# Editing a nanobody against a helix-turn-helix protein from Hafnia alvei

The target is a helix-turn-helix domain-containing protein from the bacterium Hafnia alvei.

Target sequence: MHSKNELIVGILHWIDENIEKRLKIKDVARKSGYSSRYFQRLFLENTGKTIAAHVREKKIELAAMDLEDANNTICDIAIKYGYDSQQTFNRAFIRRFHITPGKWRKNLTINKP

The binder is a 121-residue nanobody, numbered sequentially rather than by an antibody scheme.

Starting sequence: QVQLVESGGGLVQAGGSLRLSCAASGYTSRIRFIGWFRQAPGKEREGVAAMDITYDIALYADSVKGRFTISRDKGKNTVYLQMDSLKPEDTATYYCAAELFSARRPSYTQWGQGTQVTVSS

Backbone model:
Amino acid sequence: MHSKNELIVGILHWIDENIEKRLKIKDVARKSGYSSRYFQRLFLENTGKTIAAHVREKKIELAAMDLEDANNTICDIAIKYGYDSQQTFNRAFIRRFHITPGKWRKNLTINKP
Amino acid sequence: QVQLVESGGGLVQAGGSLRLSCAASGYTSRIRFIGWFRQAPGKEREGVAAMDITYDIALYADSVKGRFTISRDKGKNTVYLQMDSLKPEDTATYYCAAELFSARRPSYTQWGQGTQVTVSS
């Protein structure tokens, strides 16, 4: 374990590889090889975000990308990223983007060349 | 698809400096890492520097630490490689590459066309 940069980047890669699973923060910390408390502090210091916030934000950003493909139903996207319901997903999406997933998708087709 | 265009290569005397640029276009919101690779004639391509786009966390090969700096313009999809204290051994074609996030595997790696850097003694 040489540098904190290599450790953090490695964990970010691992999160990306496992983002569609039901990730638990303890599993991320276990992958790091450090105690959960120590690694959560290290992650926060180096990224400015908690692991939970990073994972939550990453899921919603990726969901927005998945809406670009008209073949992905909103329900399937919600399931893909581990939301309990489409309603819960819609609420999280609105919190991030201030419009519904449906409106976001409609805006992609109107506003993109 | 992401398109990458490198620029800034050239001929420089040993001890000199160059700054490479990599402009990314297309579906750039899917980029999670962007970095620089190099290949000298008859050698394998090797990683030089890379940057995590989310947090601007930089990684460097041991052979360039302290001499090269990767950075990006926060307002643009452009990544830079500042190369200082250049040595003849740094002579190579330098490629910009992007690792894209994909919810479906495998992840893509997109490559630029390359820019030549030649360091004369």

The site on the target is mostly helical. It mixes nonpolar residues (I8, V9, L12, L62, M65) with polar and charged ones (N5, H13, D16, E17, H54, K58).

Nothing here is measured: all structures and binding effects are computational predictions. Each mutant is compared with the reference, the best design so far. Edits always refer to the binder.

## Mutant 1

Predicted weaker or stronger: the binder with F33Y, Y55F, E99S and A103P? Far weaker, with no reliable placement on the target.

In the reference, CDR2's Y55 nestles against target L12, T47 and K49 and hydrogen-bonds to target H54. Phenylalanine keeps the ring but lacks the hydroxyl. That could matter, though the other edits cloud the picture.

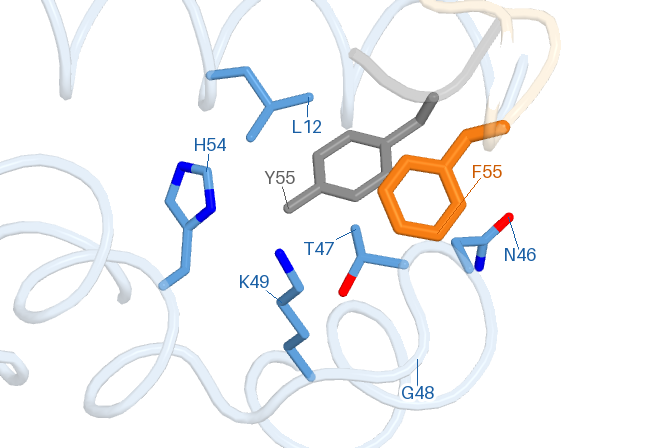
Y55F beside target L12, T47, K49 and H54, with the old side chain gray, the new one orange and target residues blue. These views use one predicted model apiece and draw its polar contacts as dashes; the description keeps to bonds found in a majority of the models.

## Mutant 2

Consider Y27N, Y55Q and R104Y. Do they raise, lower or preserve predicted binding? They lower it sharply, leaving the pose uncertain.

Binder Y27 and R104 only graze the target, so suspicion falls on Y55Q. Glutamine can hydrogen-bond but lacks tyrosine's broad ring.

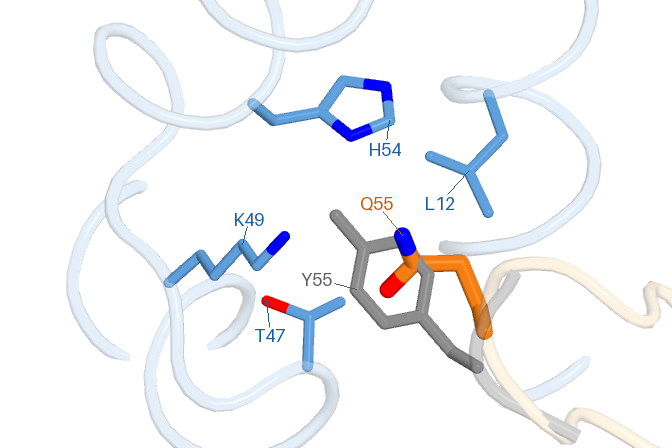
Y55Q laid onto the reference pose, near target L12, T47, K49 and H54.

## Mutant 3

Is the mutant with R32K, F33I, R104K and R105F a stronger predicted binder than the reference? No, far weaker, and no dependable complex emerges.

In the reference's CDR1, R32 forms a salt bridge with target D16, and F33 rests on target V9 and H13. The replacements keep the charge and the hydrophobicity, respectively, so altered shape may be the trouble.

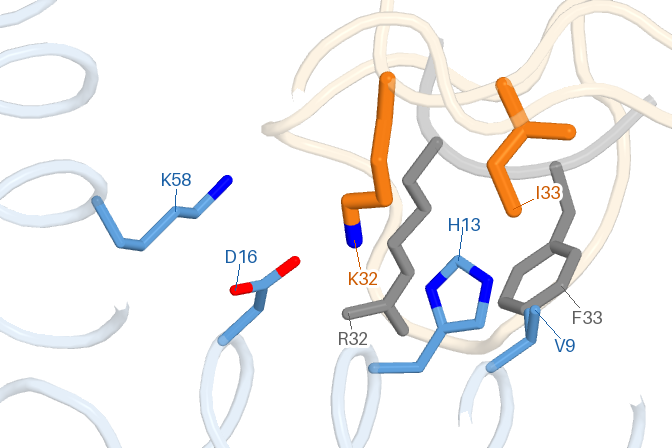
R32K and F33I with target V9, H13, D16 and K58.

## Mutant 4

Weaker or stronger in the prediction: the binder with R32E, F33V and F101L? Much weaker, without a settled pose.

The charge facing target D16 reverses, and two rings disappear, including CDR3's F101, which lies against target D16, K58 and L62. Their effects cannot be separated here.

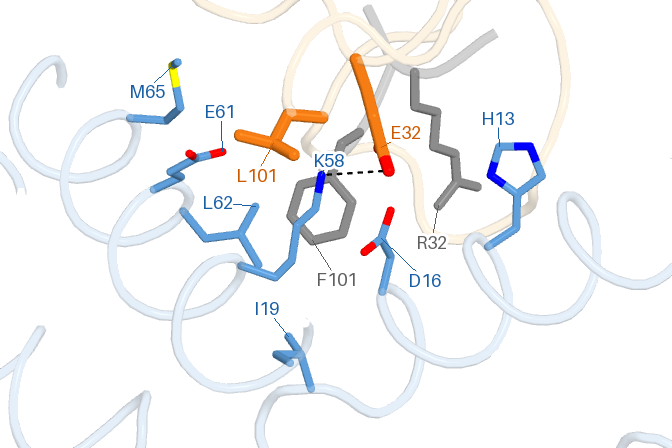
R32E and F101L with target D16, K58, L62 and their neighbors.

## Mutant 5

Consider Y27R, R32K and F101G. Is predicted binding raised, lowered or preserved? Greatly lowered, and the binder's position is unresolved.

Glycine removes the side chain that meets target K58 and L62 and loosens CDR3, either of which could contribute.

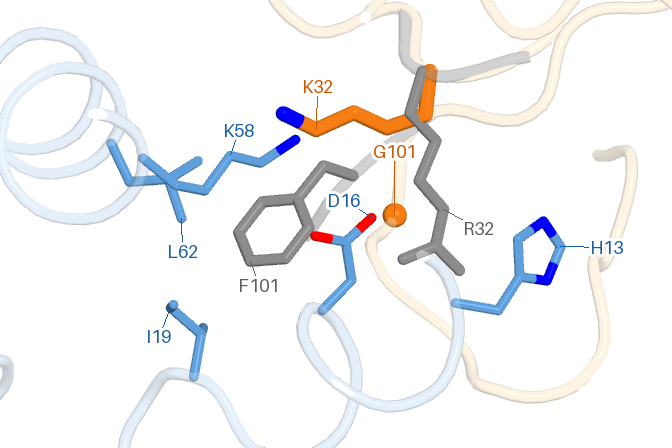
R32K and F101G laid onto the reference pose, near target D16, K58 and L62.

## Mutant 6

Is the Y55Q, A58N and R105K mutant predicted to bind more strongly? No, far more weakly, with no trustworthy pose.

Binder A58 bonds to target N5 through its backbone, which asparagine could also do, and R105 is peripheral. Losing the Y55 ring again seems the likeliest cause.

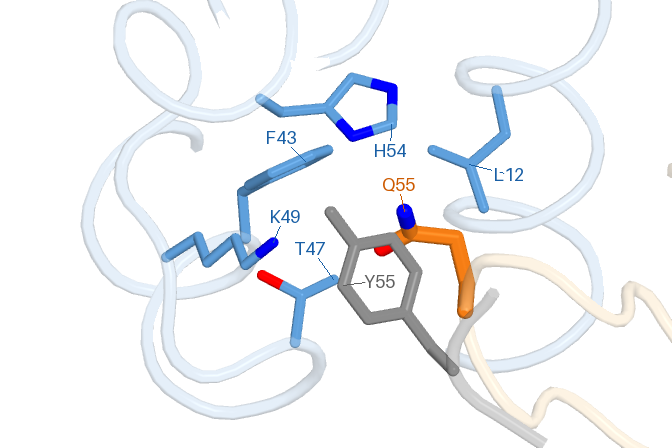
Y55Q laid onto the reference pose, beside target L12, F43, T47, K49 and H54.

## Mutant 7

Predicted weaker or stronger: the binder with Y55L and F101V? Far weaker, and it cannot be placed reliably.

Two aromatic anchors become smaller aliphatic groups, and leucine cannot hydrogen-bond to target H54. Hydrophobicity alone seems insufficient in at least one of these spots.

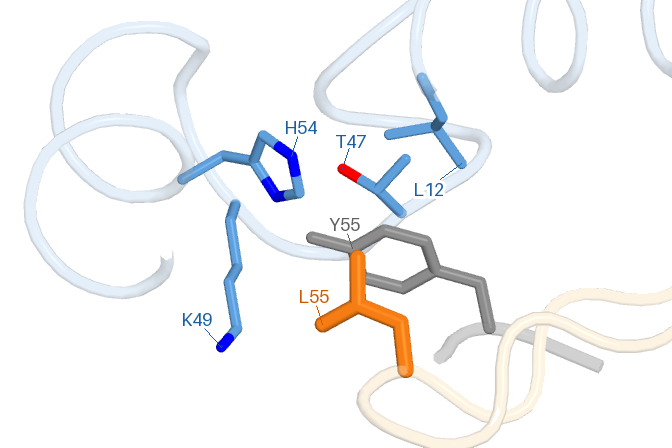
Y55L among target L12, T47, K49 and H54.

## Mutant 8

Consider R30N, R32K, L59I and F101M. Do they raise, lower or preserve computed binding? They lower it steeply, and the pose is in doubt.

In the reference, R30 leans on target M65, and L59 covers target N5, E6 and V9. All the edits disturb existing contacts, so none can be singled out.

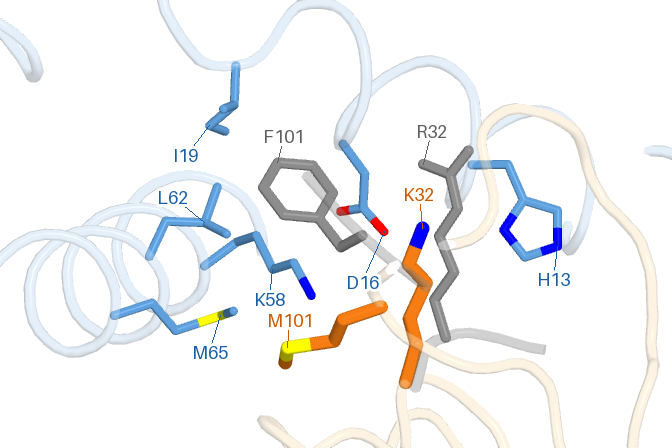
R32K and F101M near target D16, K58, L62 and M65.

## Mutant 9

Is the mutant with S29P, F33Y, Y55N and A58S a stronger predicted binder? No, much weaker, with no convincing complex.

Asparagine is probably too short to cover target L12 and reach target H54 as Y55 does, and proline may distort CDR1. The starting design remains the reference.

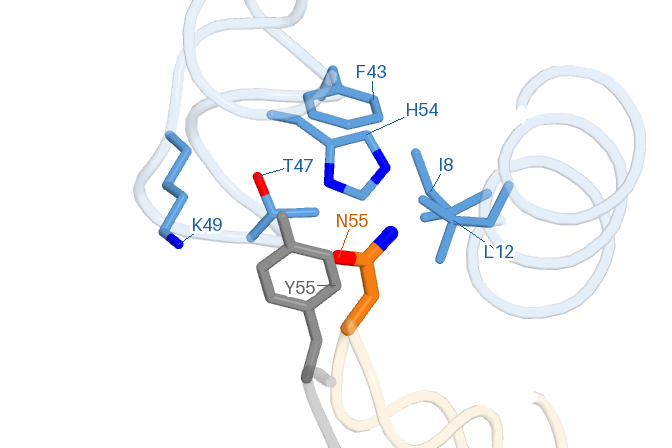
Y55N laid onto the reference pose, near target I8, L12, T47 and H54.

## Mutant 10

Weaker or stronger in the prediction: the binder with R32E and D52Y? Stronger, and it becomes the reference.

Binder position 32 trades its salt bridge with target D16 for one with target K58, although the like charge of D16 stays close. In CDR2, Y52 settles against target L12, which aspartate only brushed, and F101 gains contact with target E61. Either edit could be responsible. R32E was also in mutant 4, so its company evidently matters.

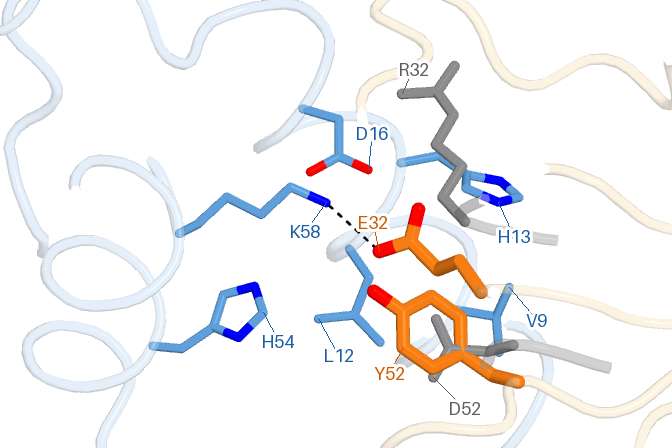
R32E and D52Y with target L12, D16, H54 and K58.

## Mutant 11

Consider A58T, E99R and P106T. Do they raise, lower or preserve predicted binding? They roughly preserve it, so the reference stays.

Binder T58 keeps the backbone bond to target N5. In CDR3, neither R99 nor T106 finds a lasting partner, whereas P106 rested on target H13. Binder A103 gains contact with target M65, but the E32 salt bridge and some F101 packing are lost.

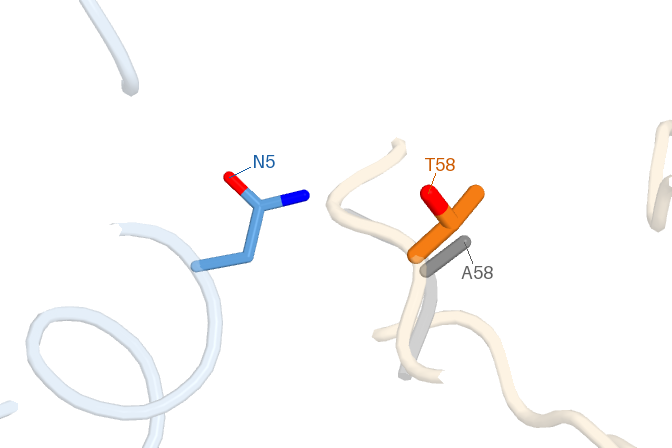
A58T beside target N5.

## Mutant 12

Is the R30H, Y55D and L59D mutant predicted to bind more strongly than the reference? No, far more weakly, with its placement unclear.

Aspartates replace the side chains covering target L12 and V9, where burying charge is probably costly. Histidine is also unlikely to keep the salt bridge that R30 now makes with target E68.

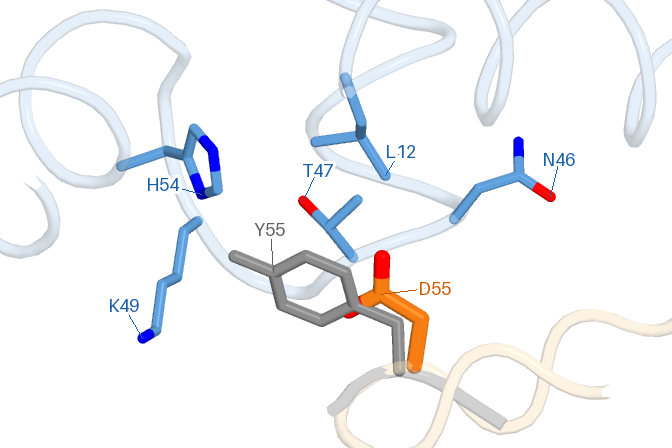
Y55D laid onto the reference pose, near target L12, T47, K49 and H54.

## Mutant 13

Predicted weaker or stronger: the binder with F33E, E99R and P106T? Stronger, and all three edits carry forward.

Binder F33 lay against target V9; E33 instead hydrogen-bonds to target H13, while Y52 picks up V9. Binder R99 forms a salt bridge with target D16, and T106 contacts target H13 and hydrogen-bonds to target E17.

The same two CDR3 edits made no steady contacts in mutant 11, which had A58T instead of F33E. Perhaps E33 helps position them.

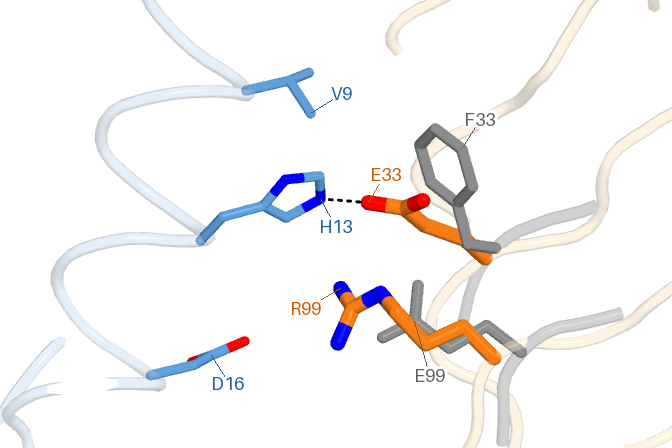
F33E and E99R with target V9, H13 and D16.

## Mutant 14

Consider R30V, Y55G, I57T and A103G. Is computed binding raised, lowered or preserved? Lowered drastically, with no firm pose.

Every edit shrinks or polarizes a contacting side chain. Besides losing Y55, the binder gives up I57's nonpolar fit against target I8 and V9, and A103's methyl group beside target E20 and L62.

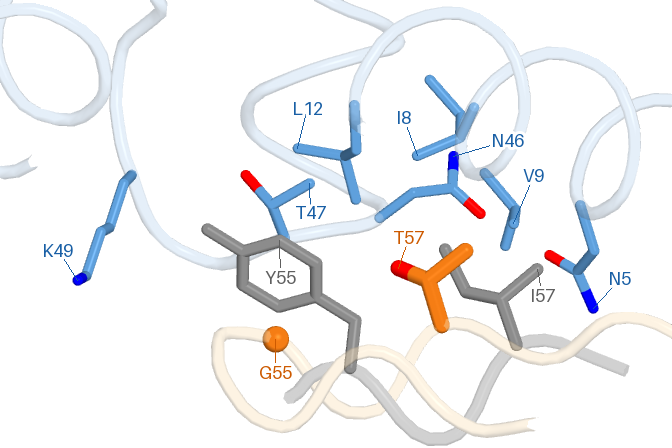
I57T and Y55G near target I8, V9, L12 and T47.

## Mutant 15

Is the mutant with Y52D, R99Y and F101Y a stronger predicted binder? No, far weaker, and the pose shifts.

Binder Y99 loses the salt bridge to target D16, and D52 only skims target V9 and L12. Binder Y101 hydrogen-bonds to the backbone of target D16, leaving target K58, E61 and M65 behind. Its hydroxyl may draw the ring out of place. New polar contacts from binder Y27 and R105 apparently do not compensate.

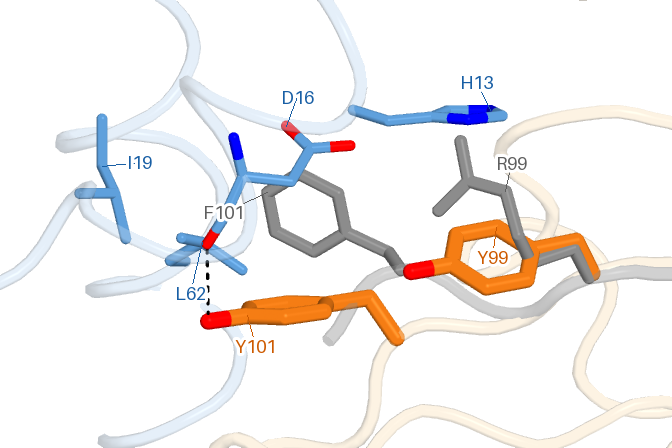
F101Y and R99Y near target H13, D16, I19 and L62, with the old binder laid onto the new pose.

## Mutant 16

Weaker or stronger in the prediction: the binder with Y52D, A58T, R104G and R105K? Neither, so the reference is unchanged.

Binder position 104 exchanges a salt bridge with target E20 for a backbone-to-backbone hydrogen bond with target D16. Binder T58 keeps its bond to target N5, and K105 remains unengaged. Losing Y52's packing is tolerated here, suggesting that Y52D alone does not explain mutant 15.

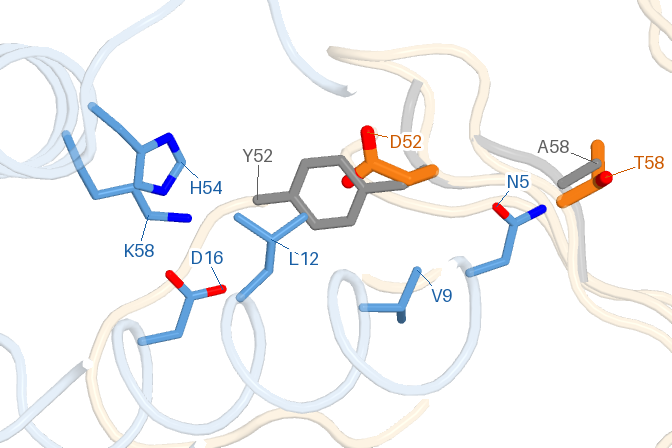
Y52D and A58T with target N5, V9 and L12.

## Mutant 17

Consider A58I, F101L, R104G and T106S. Do they raise, lower or preserve predicted binding? They raise it, making this the reference.

Binder L101 covers target K58, E61, L62 and M65 just as phenylalanine did, while I58 and S106 keep their predecessors' hydrogen bonds. Binder G104 again swaps the salt bridge for a backbone bond to target D16, perhaps helped by glycine's flexibility. Binder R99 gains contact with target H13 as Y52 loses target V9. These modest changes do not clearly explain the gain.

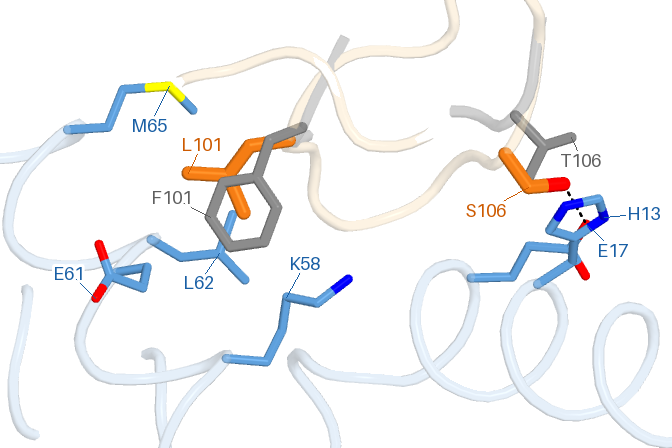
F101L and T106S with target H13, E17, K58, E61, L62 and M65.

## Mutant 18

Is the mutant with R30K, I58V, R99H and R105L a stronger predicted binder than the reference? No, weaker, and it is set aside.

Binder K30 and V58 preserve the old contacts, and position 105 stays marginal. Shorter and mostly uncharged, H99 loses the salt bridge to target D16, and S106 lets go of target E17. R99H is therefore the likeliest cause.

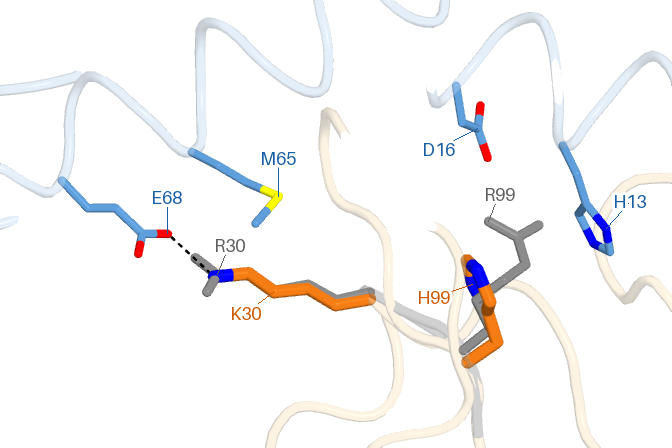
R30K and R99H with target H13, D16, M65 and E68.

## What this target wants

The best design is mutant 17, which has a confidently modelled interface and is predicted to bind far better than the start. It carries R32E, F33E, D52Y, A58I, E99R, F101L, R104G and P106S.

Final sequence: QVQLVESGGGLVQAGGSLRLSCAASGYTSRIEEIGWFRQAPGKEREGVAAMYITYDIILYADSVKGRFTISRDKGKNTVYLQMDSLKPEDTATYYCAARLLSAGRSSYTQWGQGTQVTVSS

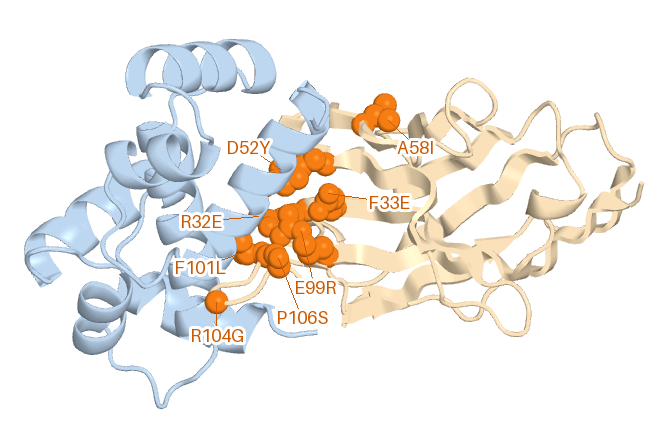
The final complex, with the target pale blue, the binder pale orange and side chains that differ from the start as orange spheres.

In CDR2, the predictions favor Y55 between target L12 and H54, with nonpolar I57 and L59 over the target's first helix. Every mutant replacing Y55 fares far worse, though always alongside other edits. Binder position 58 bonds through its backbone and accepts several side chains, while Y52 seems helpful but optional.

Around the target's polar patch, the predictions favor a matched set: E32 for target K58, E33 for target H13, R99 for target D16, and a small hydroxyl side chain at 106 for target E17. Binder position 101 suits leucine or phenylalanine against target L62 and M65. Glycine fits at 104, and a long positive side chain at 30 reaches target E68.

The modelled results argue against replacing Y55, putting charge at 59, shrinking 101 drastically or giving it a hydroxyl, and removing R99 once its salt bridge has formed.